# An antibody Fv against Pectinatus Prp

Our target is the ribosomal processing cysteine protease Prp from Pectinatus.

Target sequence: MIKITVIRNSAEKVMGLLIKGHSGTGAYGSDIVCAAVSALAQSVILSLTEHVKSKTDFDIRPGYLYLTLQDQPTEITEAVFSVALLGFREIKRNNPKNVTISNSRG

Starting design, numbered sequentially along each chain: VH: QVQLQQSGAELARPGASVKLSCKASGYTFTDSFMSWVKQRTGQGLEWIGENDPEDGEIYHNEKFRGKATLTADKSSSTAYVQLSSLTSEDSAVYFCARLPRSRTDAYWGQGTLVTVSA VL: DVLMTQTPLSLPVSLGDQASISCRSSQSLSLLKWHNNLEWYLQKPGQSPKLLIYKGSNRYSGVPDRFSGSGSGTDFTLKISRVEAEDLGVYYCFQYYSVPQTFGGGTKLEIK

In silico complex, binder last:
Amino acid sequence: MIKITVIRNSAEKVMGLLIKGHSGTGAYGSDIVCAAVSALAQSVILSLTEHVKSKTDFDIRPGYLYLTLQDQPTEITEAVFSVALLGFREIKRNNPKNVTISNSRG
Amino acid sequence: QVQLQQSGAELARPGASVKLSCKASGYTFTDSFMSWVKQRTGQGLEWIGENDPEDGEIYHNEKFRGKATLTADKSSSTAYVQLSSLTSEDSAVYFCARLPRSRTDAYWGQGTLVTVSA
Amino acid sequence: DVLMTQTPLSLPVSLGDQASISCRSSQSLSLLKWHNNLEWYLQKPGQSPKLLIYKGSNRYSGVPDRFSGSGSGTDFTLKISRVEAEDLGVYYCFQYYSVPQTFGGGTKLEIK
Repeated sequence: MIKITVIRNSAEKVMGLLIKGHSGTGAYGSDIVCAAVSALAQSVILSLTEHVKSKTDFDIRPGYLYLTLQDQPTEITEAVFSVALLGFREIKRNNPKNVTISNSRG
Repeated sequence: QVQLQQSGAELARPGASVKLSCKASGYTFTDSFMSWVKQRTGQGLEWIGENDPEDGEIYHNEKFRGKATLTADKSSSTAYVQLSSLTSEDSAVYFCARLPRSRTDAYWGQGTLVTVSA
Repeated sequence: DVLMTQTPLSLPVSLGDQASISCRSSQSLSLLKWHNNLEWYLQKPGQSPKLLIYKGSNRYSGVPDRFSGSGSGTDFTLKISRVEAEDLGVYYCFQYYSVPQTFGGGTKLEIK
């Protein structure tokens, strides 16, 4: 089970992501789902750090990805996150037993 | 003030099992993974594994699969490692630790000495 | 498994000296260039390890500025600009890039 938590502030703007979990059954299909989620999340990190140059705090390791903005969200950071969030929703729709998406406040 | 308070020293015979505890306080127990580390006398540190106390998922060092079983009790904010089929090679100090990940503070328990002797 | 090789195994110094400890991994500890899955710890006799450096180069809260971490990829260095008596003990590097997470073999910093 891959658990995606979208971290939001009081204005409902995205502040970050927390993604936990490991390959479910060890089946080939589970690896593809993990790879898709990881690619989207890491692309957000790269976009924020290399292109937008936002102040971020993040950590990545097997079964764990954490990312937070250190400054206030902007329209640009919202657009970057929206790419991943839309992708996560599609992955969940096609893999409802392997992916959960929830929201948390900070 | 975050604290990880470990259970007292254990003296056990070969073939027995022991269950070590690590009680967490001063933070939300389910916010961080709990790691376990072994150190034999006069030797280095060896990572046993970690688990997520929220759902019990475990990341094992394969060397310790079958030897060490990691569990957590959310209601008591206590992590456990159970060591089975003890041998003299299991004699060591065992630490629990909340390791730093994305600004979480690092905290280590005081360690629990396990002595296995006939 | 990622092998973590520390050198030297023992580092005798005089107080006030600069000390330098090397840690080399068998594979890269970074997917992203400013994020290295490497930590440095100090363990004093009879004590638990204490974090000094996280993500390769970031000083942990309360760690004196005479400690610095550098390097990336496979090669990492911990430096102490002026060794004090309280710095004595065993230093470990630690990787969490892959499972199993692994420690280096340790470097004992001791007074001549």

Every structure and binding effect here is a model prediction, so experiments might tell a different story.

## Around the target's Arg61 and Lys20

We begin with VH E50H, in CDR-H2, together with VL Y97F, in CDR-L3. Honestly, in the prediction this mutant looks like a wash. VH Glu50 forms a salt bridge with the target's Arg61, whereas histidine hydrogen-bonds to the backbone of neighboring Pro62. VL residue 97 only grazes that proline, with or without its hydroxyl. One polar contact may simply be standing in for another, and we keep the starting sequence as our working design.

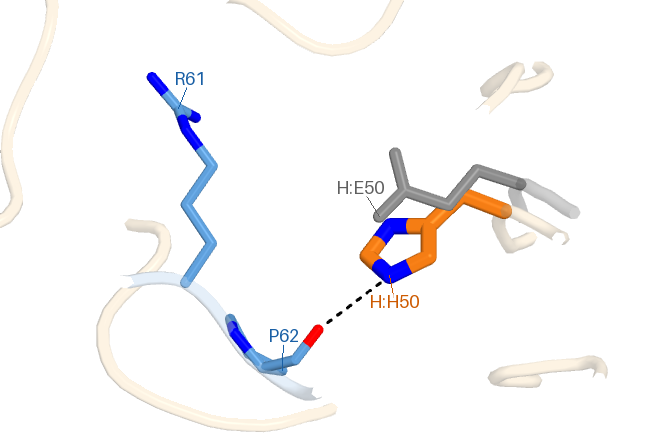
VH E50H beside the target's Arg61 and Pro62, with the old side chain in gray, the new one in orange and target residues in blue. These views use one predicted model apiece and draw its polar contacts as dashes; the text goes by what most predictions agree on, which may be fewer bonds.

Round two pairs VH E50D with VH D52K. It seems these replacements are highly unfavorable to predicted binding. The original acids form salt bridges with the target's Arg61 and Lys20, respectively. The variant has no reliable pose, so we cannot read its contacts. Shortening one acid and putting a positive charge opposite a lysine could both hurt, and we take neither.

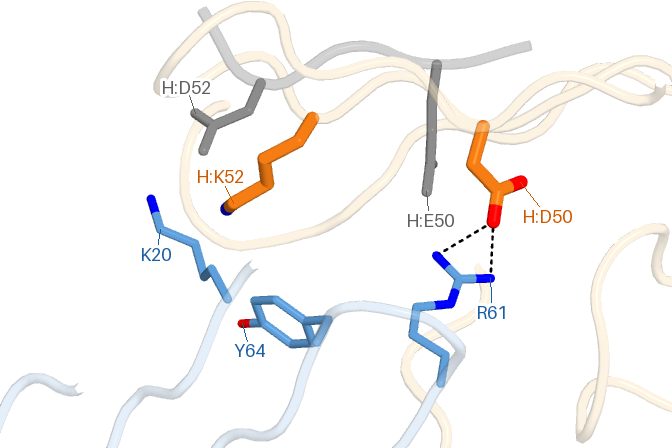
VH D52K and E50D with the target's Lys20, Arg61 and Tyr64.

## The light chain near the target's Ile60

Now we try VL L31S, in CDR-L1, again with VL Y97F. The predicted grip on the target tightens. VL Leu31 rests against Gln42 on a target helix, while the smaller serine just reaches Ile60 on a strand. VL Phe97 still only brushes the target's Pro62. Farther away, VH Asp52 gains a salt bridge to the target's Lys3. It is tempting to credit the serine, since Y97F also appeared in our neutral first round, but neither replacement is tested alone. Both enter the working design.

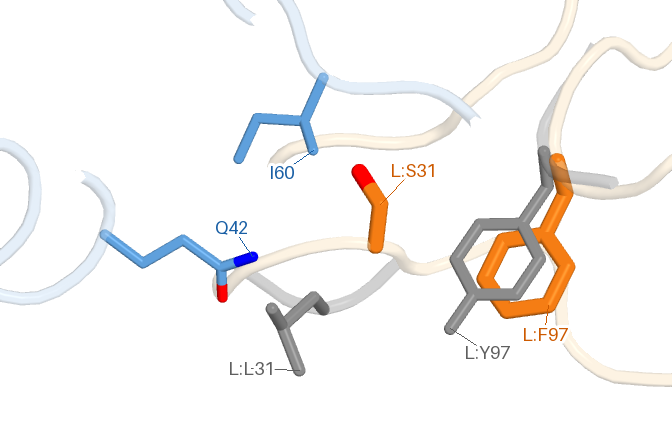
VL L31S and Y97F with the target's Gln42 and Ile60.

## The heavy-chain loops and the target's strands

Next comes VH D55E, in CDR-H2. Modelled binding deteriorates. The aspartate both nestles against the target's Lys3 and forms a salt bridge with it; glutamate keeps only the bridge. VH Asp52 also loses its bridge to Lys3, and VH Glu57 lets go of the target's His22. The charge is unchanged, so I infer that the extra methylene spoils the loop's fit. We stay with aspartate.

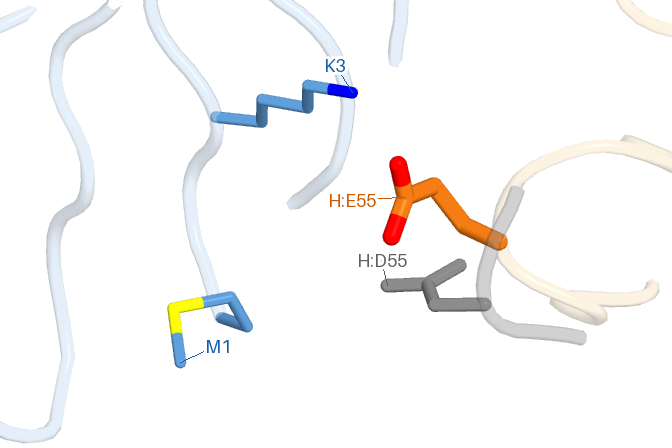
VH D55E with the target's Met1 and Lys3.

Round five is VH L99T, in CDR-H3. By the model's reckoning, this variant is a stronger binder than the working design. Yet neither leucine nor threonine makes steady contact with the target. Instead, the pose shifts: VH Asp55 and Glu57 gain salt bridges to the target's Lys20, while VH Asp52 loses its bridge to Lys3. Perhaps the smaller, branched side chain changes how the loop sits, though the contacts do not establish a cause. We carry VH Thr99 forward.

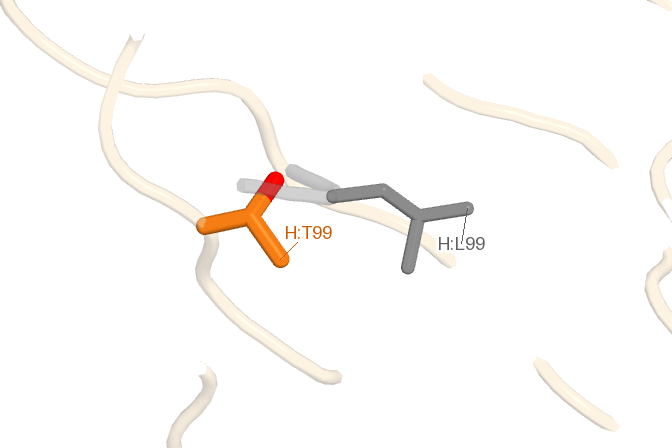
VH L99T, with no target residue near enough to be drawn.

We then evaluate VH F33Y, in CDR-H1, with VH D52N. This binder is predicted to bind far more weakly than the working design. Tyrosine preserves the phenylalanine's contact with the target's Tyr64 and also reaches Lys20. Asparagine, however, trades the aspartate's salt bridge to Lys20 for a glancing touch. VH Glu57 loses its bridge to that lysine too, although VH Glu54 gains one. The missing charge is a plausible cause, but we cannot clear the tyrosine. Both are dropped.

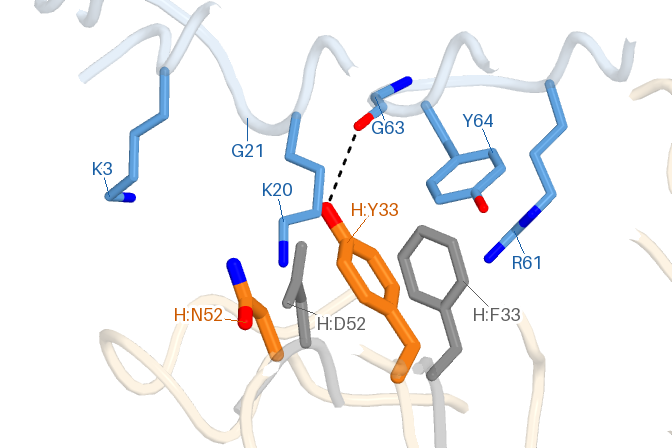
VH F33Y and D52N, with the old binder overlaid on the new pose, near target residues including Lys20, Arg61 and Tyr64.

## The edges of the interface

Round seven combines VH E54L, in CDR-H2, with VL W34G, in CDR-L1. Honestly, this mutant looks like a predicted improvement. VH Glu54 has no steady partner by now, and leucine there lightly touches the target's Leu18. VL Trp34 hydrogen-bonds to the target's Glu50 and leans on Phe58; glycine gives all of that up. So the contacts do not explain the gain. Shedding an unpaired charge might help, as might a more flexible CDR-L1. We keep both replacements.

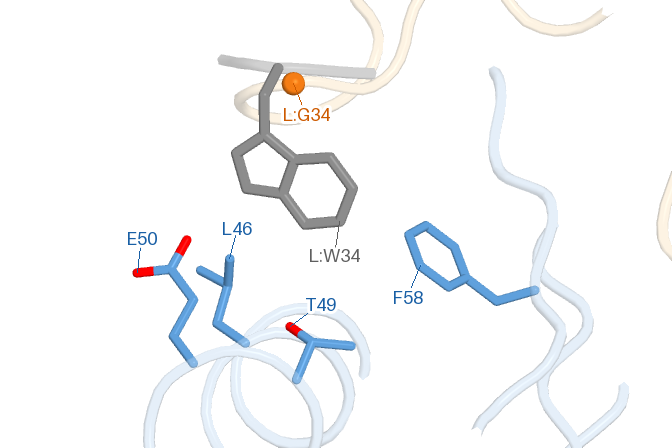
VL W34G with the target's Leu46, Thr49, Glu50 and Phe58.

## The strand from the target's Phe58 to Arg61

Now take VH R103V, in CDR-H3, with VL Y96F, in CDR-L3. It seems this pair is strongly unfavorable to computed binding. VH Arg103 lies against the target's Asp59, albeit close to the like-charged Arg61, and valine makes no lasting contact. VL Tyr96 hydrogen-bonds to Asp59 and lies against both residues, while phenylalanine retains only Arg61. The pose also shifts, and VH Asp55 loses its bridge to the target's Lys20. Both replacements withdraw a partner from Asp59, which may explain the damage. We keep neither.

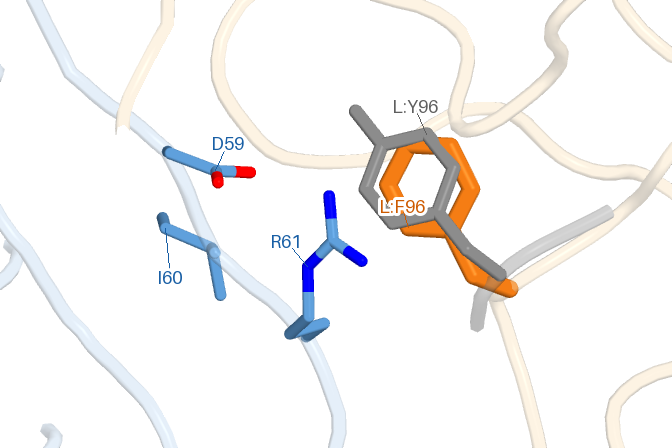
VL Y96F with the target's Asp59, Ile60 and Arg61.

Our next pair is VH D55N and VL H35Q, the latter in CDR-L1. The modelled grip loosens dramatically. With its charge gone, VH residue 55 exchanges the salt bridge to the target's Lys20 for faint contacts with Lys3 and Lys20. VL His35 sits against the target's Phe58 and Ile60 and hydrogen-bonds to Asp59. Glutamine stays on Phe58 and bonds to its backbone, but abandons the other two. VL Ser31 also loses a hydrogen bond it has by now formed with the Ile60 backbone. Either replacement could be responsible, and both are set aside.

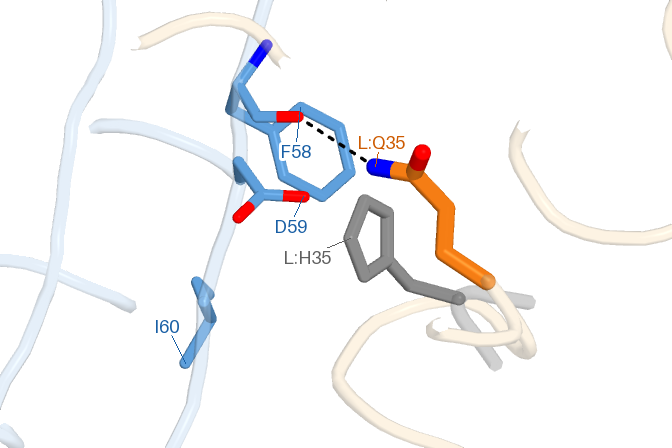
VL H35Q with the target's Phe58, Asp59 and Ile60.

## The target's Tyr64 and the CDR-L1 patch

Round ten brings VH F33H and VL S31T. Predicted binding deteriorates. Histidine stays against the target's Tyr64, as phenylalanine does, and adds a hydrogen bond to Arg61. Threonine still touches the target's Ile60 but lacks serine's bond to its backbone, and VL His35 loses its bond to Asp59. The added methyl may disturb CDR-L1, or the more polar ring may suit Tyr64 less well. The working design stands.

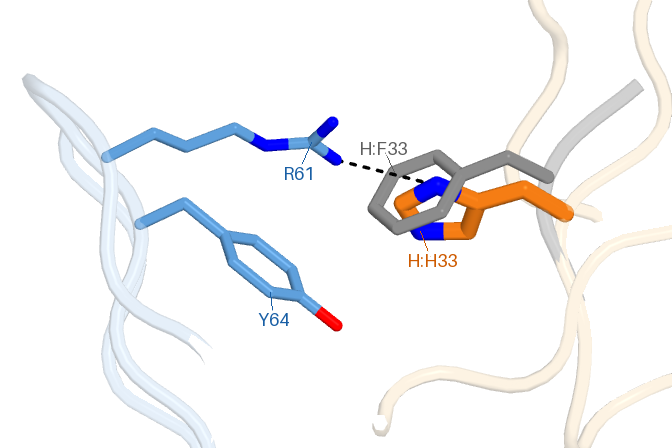
VH F33H with the target's Arg61 and Tyr64.

Then we have VH F33S with VL K33F. By the model's reckoning, this is a far weaker binder than the working design. Serine loses the aromatic contact with the target's Tyr64. On the light chain, a lysine that scarcely reaches the target's Glu50 becomes a ring that spreads across Gln42, Ile45, Leu46, Phe58 and Ile60. That sounds attractive, but VL Ser31 loses Ile60 and VL Leu32 loses Gln42. The new ring may be displacing its neighbors, on top of the loss at Tyr64. We pass on both.

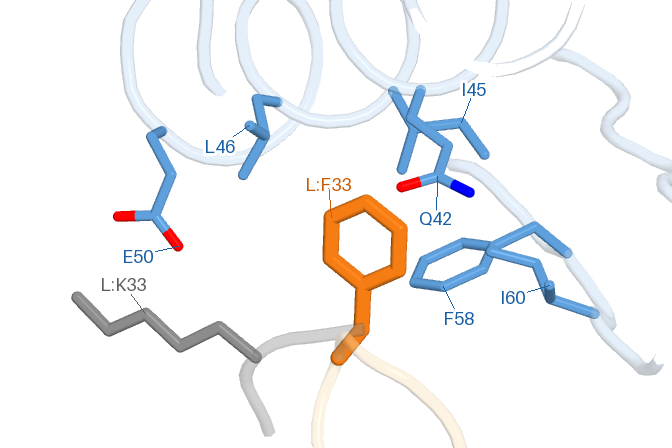
VL K33F with the target's Gln42, Ile45, Leu46, Glu50, Phe58 and Ile60.

## The base of CDR-H2

We evaluate VH E50P alone. This binder is expected to bind much more weakly than the working design. The glutamate now only skims the target's Arg61, and proline has no stable contact. The pose moves, costing VH Asp55 its bridge to the target's Lys20 and VH Arg101 its backbone hydrogen bond to Tyr64. Since histidine was tolerated here in round one, I suspect proline's backbone constraints more than the lost charge. Glutamate stays.

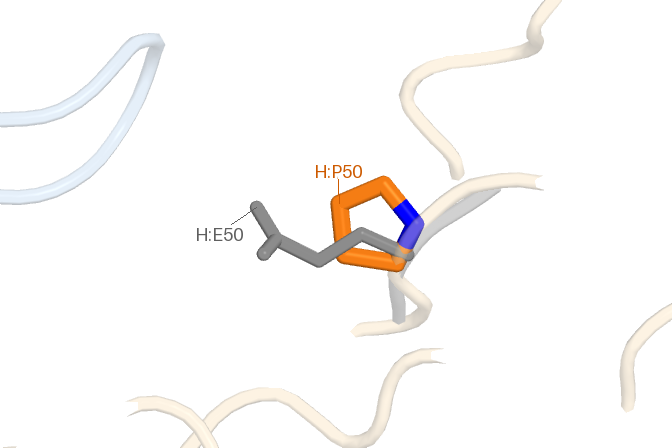
VH E50P, with the old binder overlaid on the new pose and no target residue near enough to be drawn.

## The light chain around the target's Asp59

Round thirteen joins VL N37V, in CDR-L1, with VL Y96F. Honestly, the prediction makes this mutant look like a big step backward. VL Asn37 hydrogen-bonds to the target's Ile60 backbone; valine's side chain cannot, and rests on Arg61 instead. Phenylalanine again loses Asp59, and VL Ser31 and His35 come away from Ile60. This stretch seems to need polar partners, although we cannot apportion the blame. Neither replacement is kept.

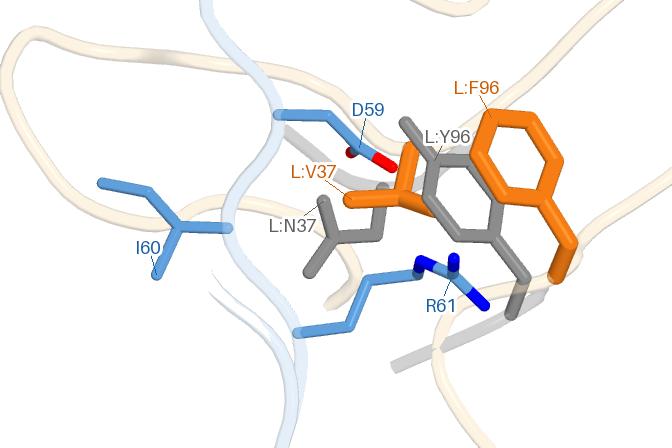
VL Y96F and N37V with the target's Asp59, Ile60 and Arg61.

Next are VL L32P and VL H35N, both in CDR-L1. It seems they are unfavorable to modelled binding. Leucine covers Gln42, Ile45 and Leu46 on the target's helix, whereas proline hardly reaches Gln42. Asparagine keeps histidine's contact with the target's Phe58 but loses Ile60 and the hydrogen bond to Asp59. Both side chains are plausibly too short for these jobs, so we leave the loop as it is.

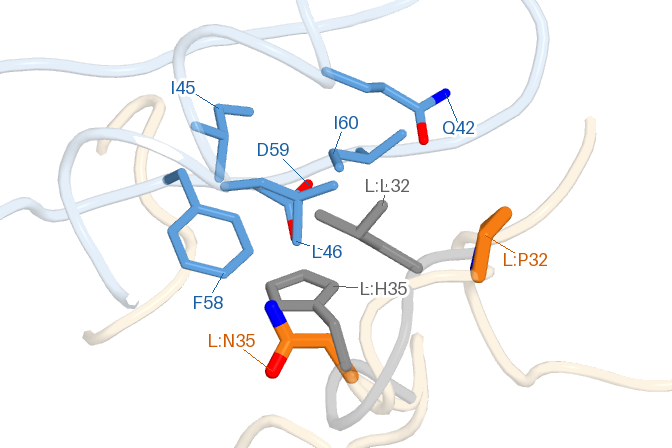
VL L32P and H35N with the target's Gln42, Ile45, Leu46, Phe58, Asp59 and Ile60.

Now consider VL N37D on its own. The predicted grip loosens. Asparagine's amide can donate a hydrogen bond to the target's Ile60 backbone. Aspartate loses that bond and puts a negative charge near Asp59. Valine lacks the donor too, which suggests that this hydrogen bond matters. We retain asparagine.

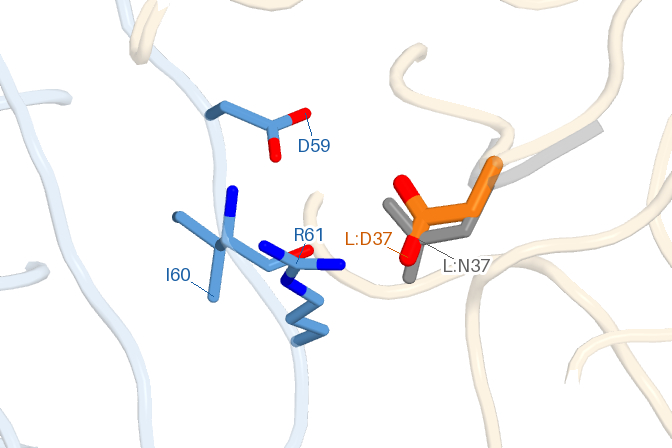
VL N37D with the target's Asp59, Ile60 and Arg61.

## The whole interface

Our best design is the one from round seven, carrying VH E54L and L99T with VL L31S, W34G and Y97F. It is predicted to bind far better than the start, and its modelled interface is confident.

Final sequence: VH: QVQLQQSGAELARPGASVKLSCKASGYTFTDSFMSWVKQRTGQGLEWIGENDPLDGEIYHNEKFRGKATLTADKSSSTAYVQLSSLTSEDSAVYFCARTPRSRTDAYWGQGTLVTVSA VL: DVLMTQTPLSLPVSLGDQASISCRSSQSLSSLKGHNNLEWYLQKPGQSPKLLIYKGSNRYSGVPDRFSGSGSGTDFTLKISRVEAEDLGVYYCFQYFSVPQTFGGGTKLEIK

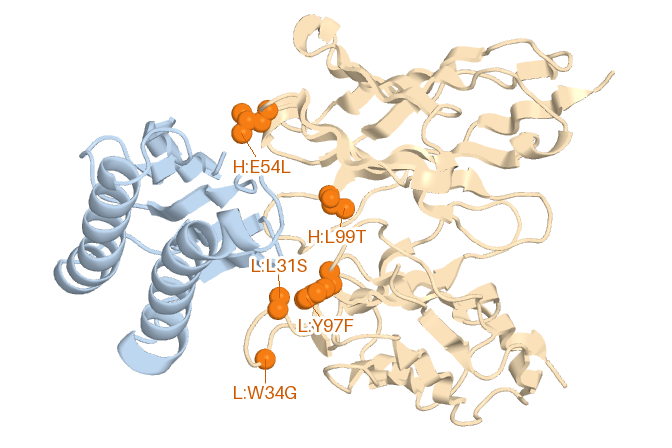
The final complex, with the target in pale blue, the binder in pale orange and side chains that differ from the start as orange spheres.

So what does this target want? Along its strand from Phe58 to Arg61, the predictions favor precise polar partners. VL His35 and Tyr96 hydrogen-bond to Asp59, with VH Arg103 alongside, while VL Ser31 and Asn37 bond to the Ile60 backbone. At the target's Lys20, they favor short acids, VH Asp52 and Asp55. They also favor an aromatic ring, VH Phe33, against the target's Tyr64, and a hydrophobic side chain, VL Leu32, against Ile45 and Leu46. Much of this rests on paired replacements, so individual contributions remain uncertain.

The predictions argue against removing those hydrogen-bond donors, placing an acid beside the target's Asp59, neutralizing the CDR-H2 aspartates, lengthening VH Asp55, or putting proline at VH position 50. And extra bulk is no guarantee of better modelled binding: the favored design has smaller residues at VL positions 31 and 34, and at VH position 99, which makes no steady contact with the target at all.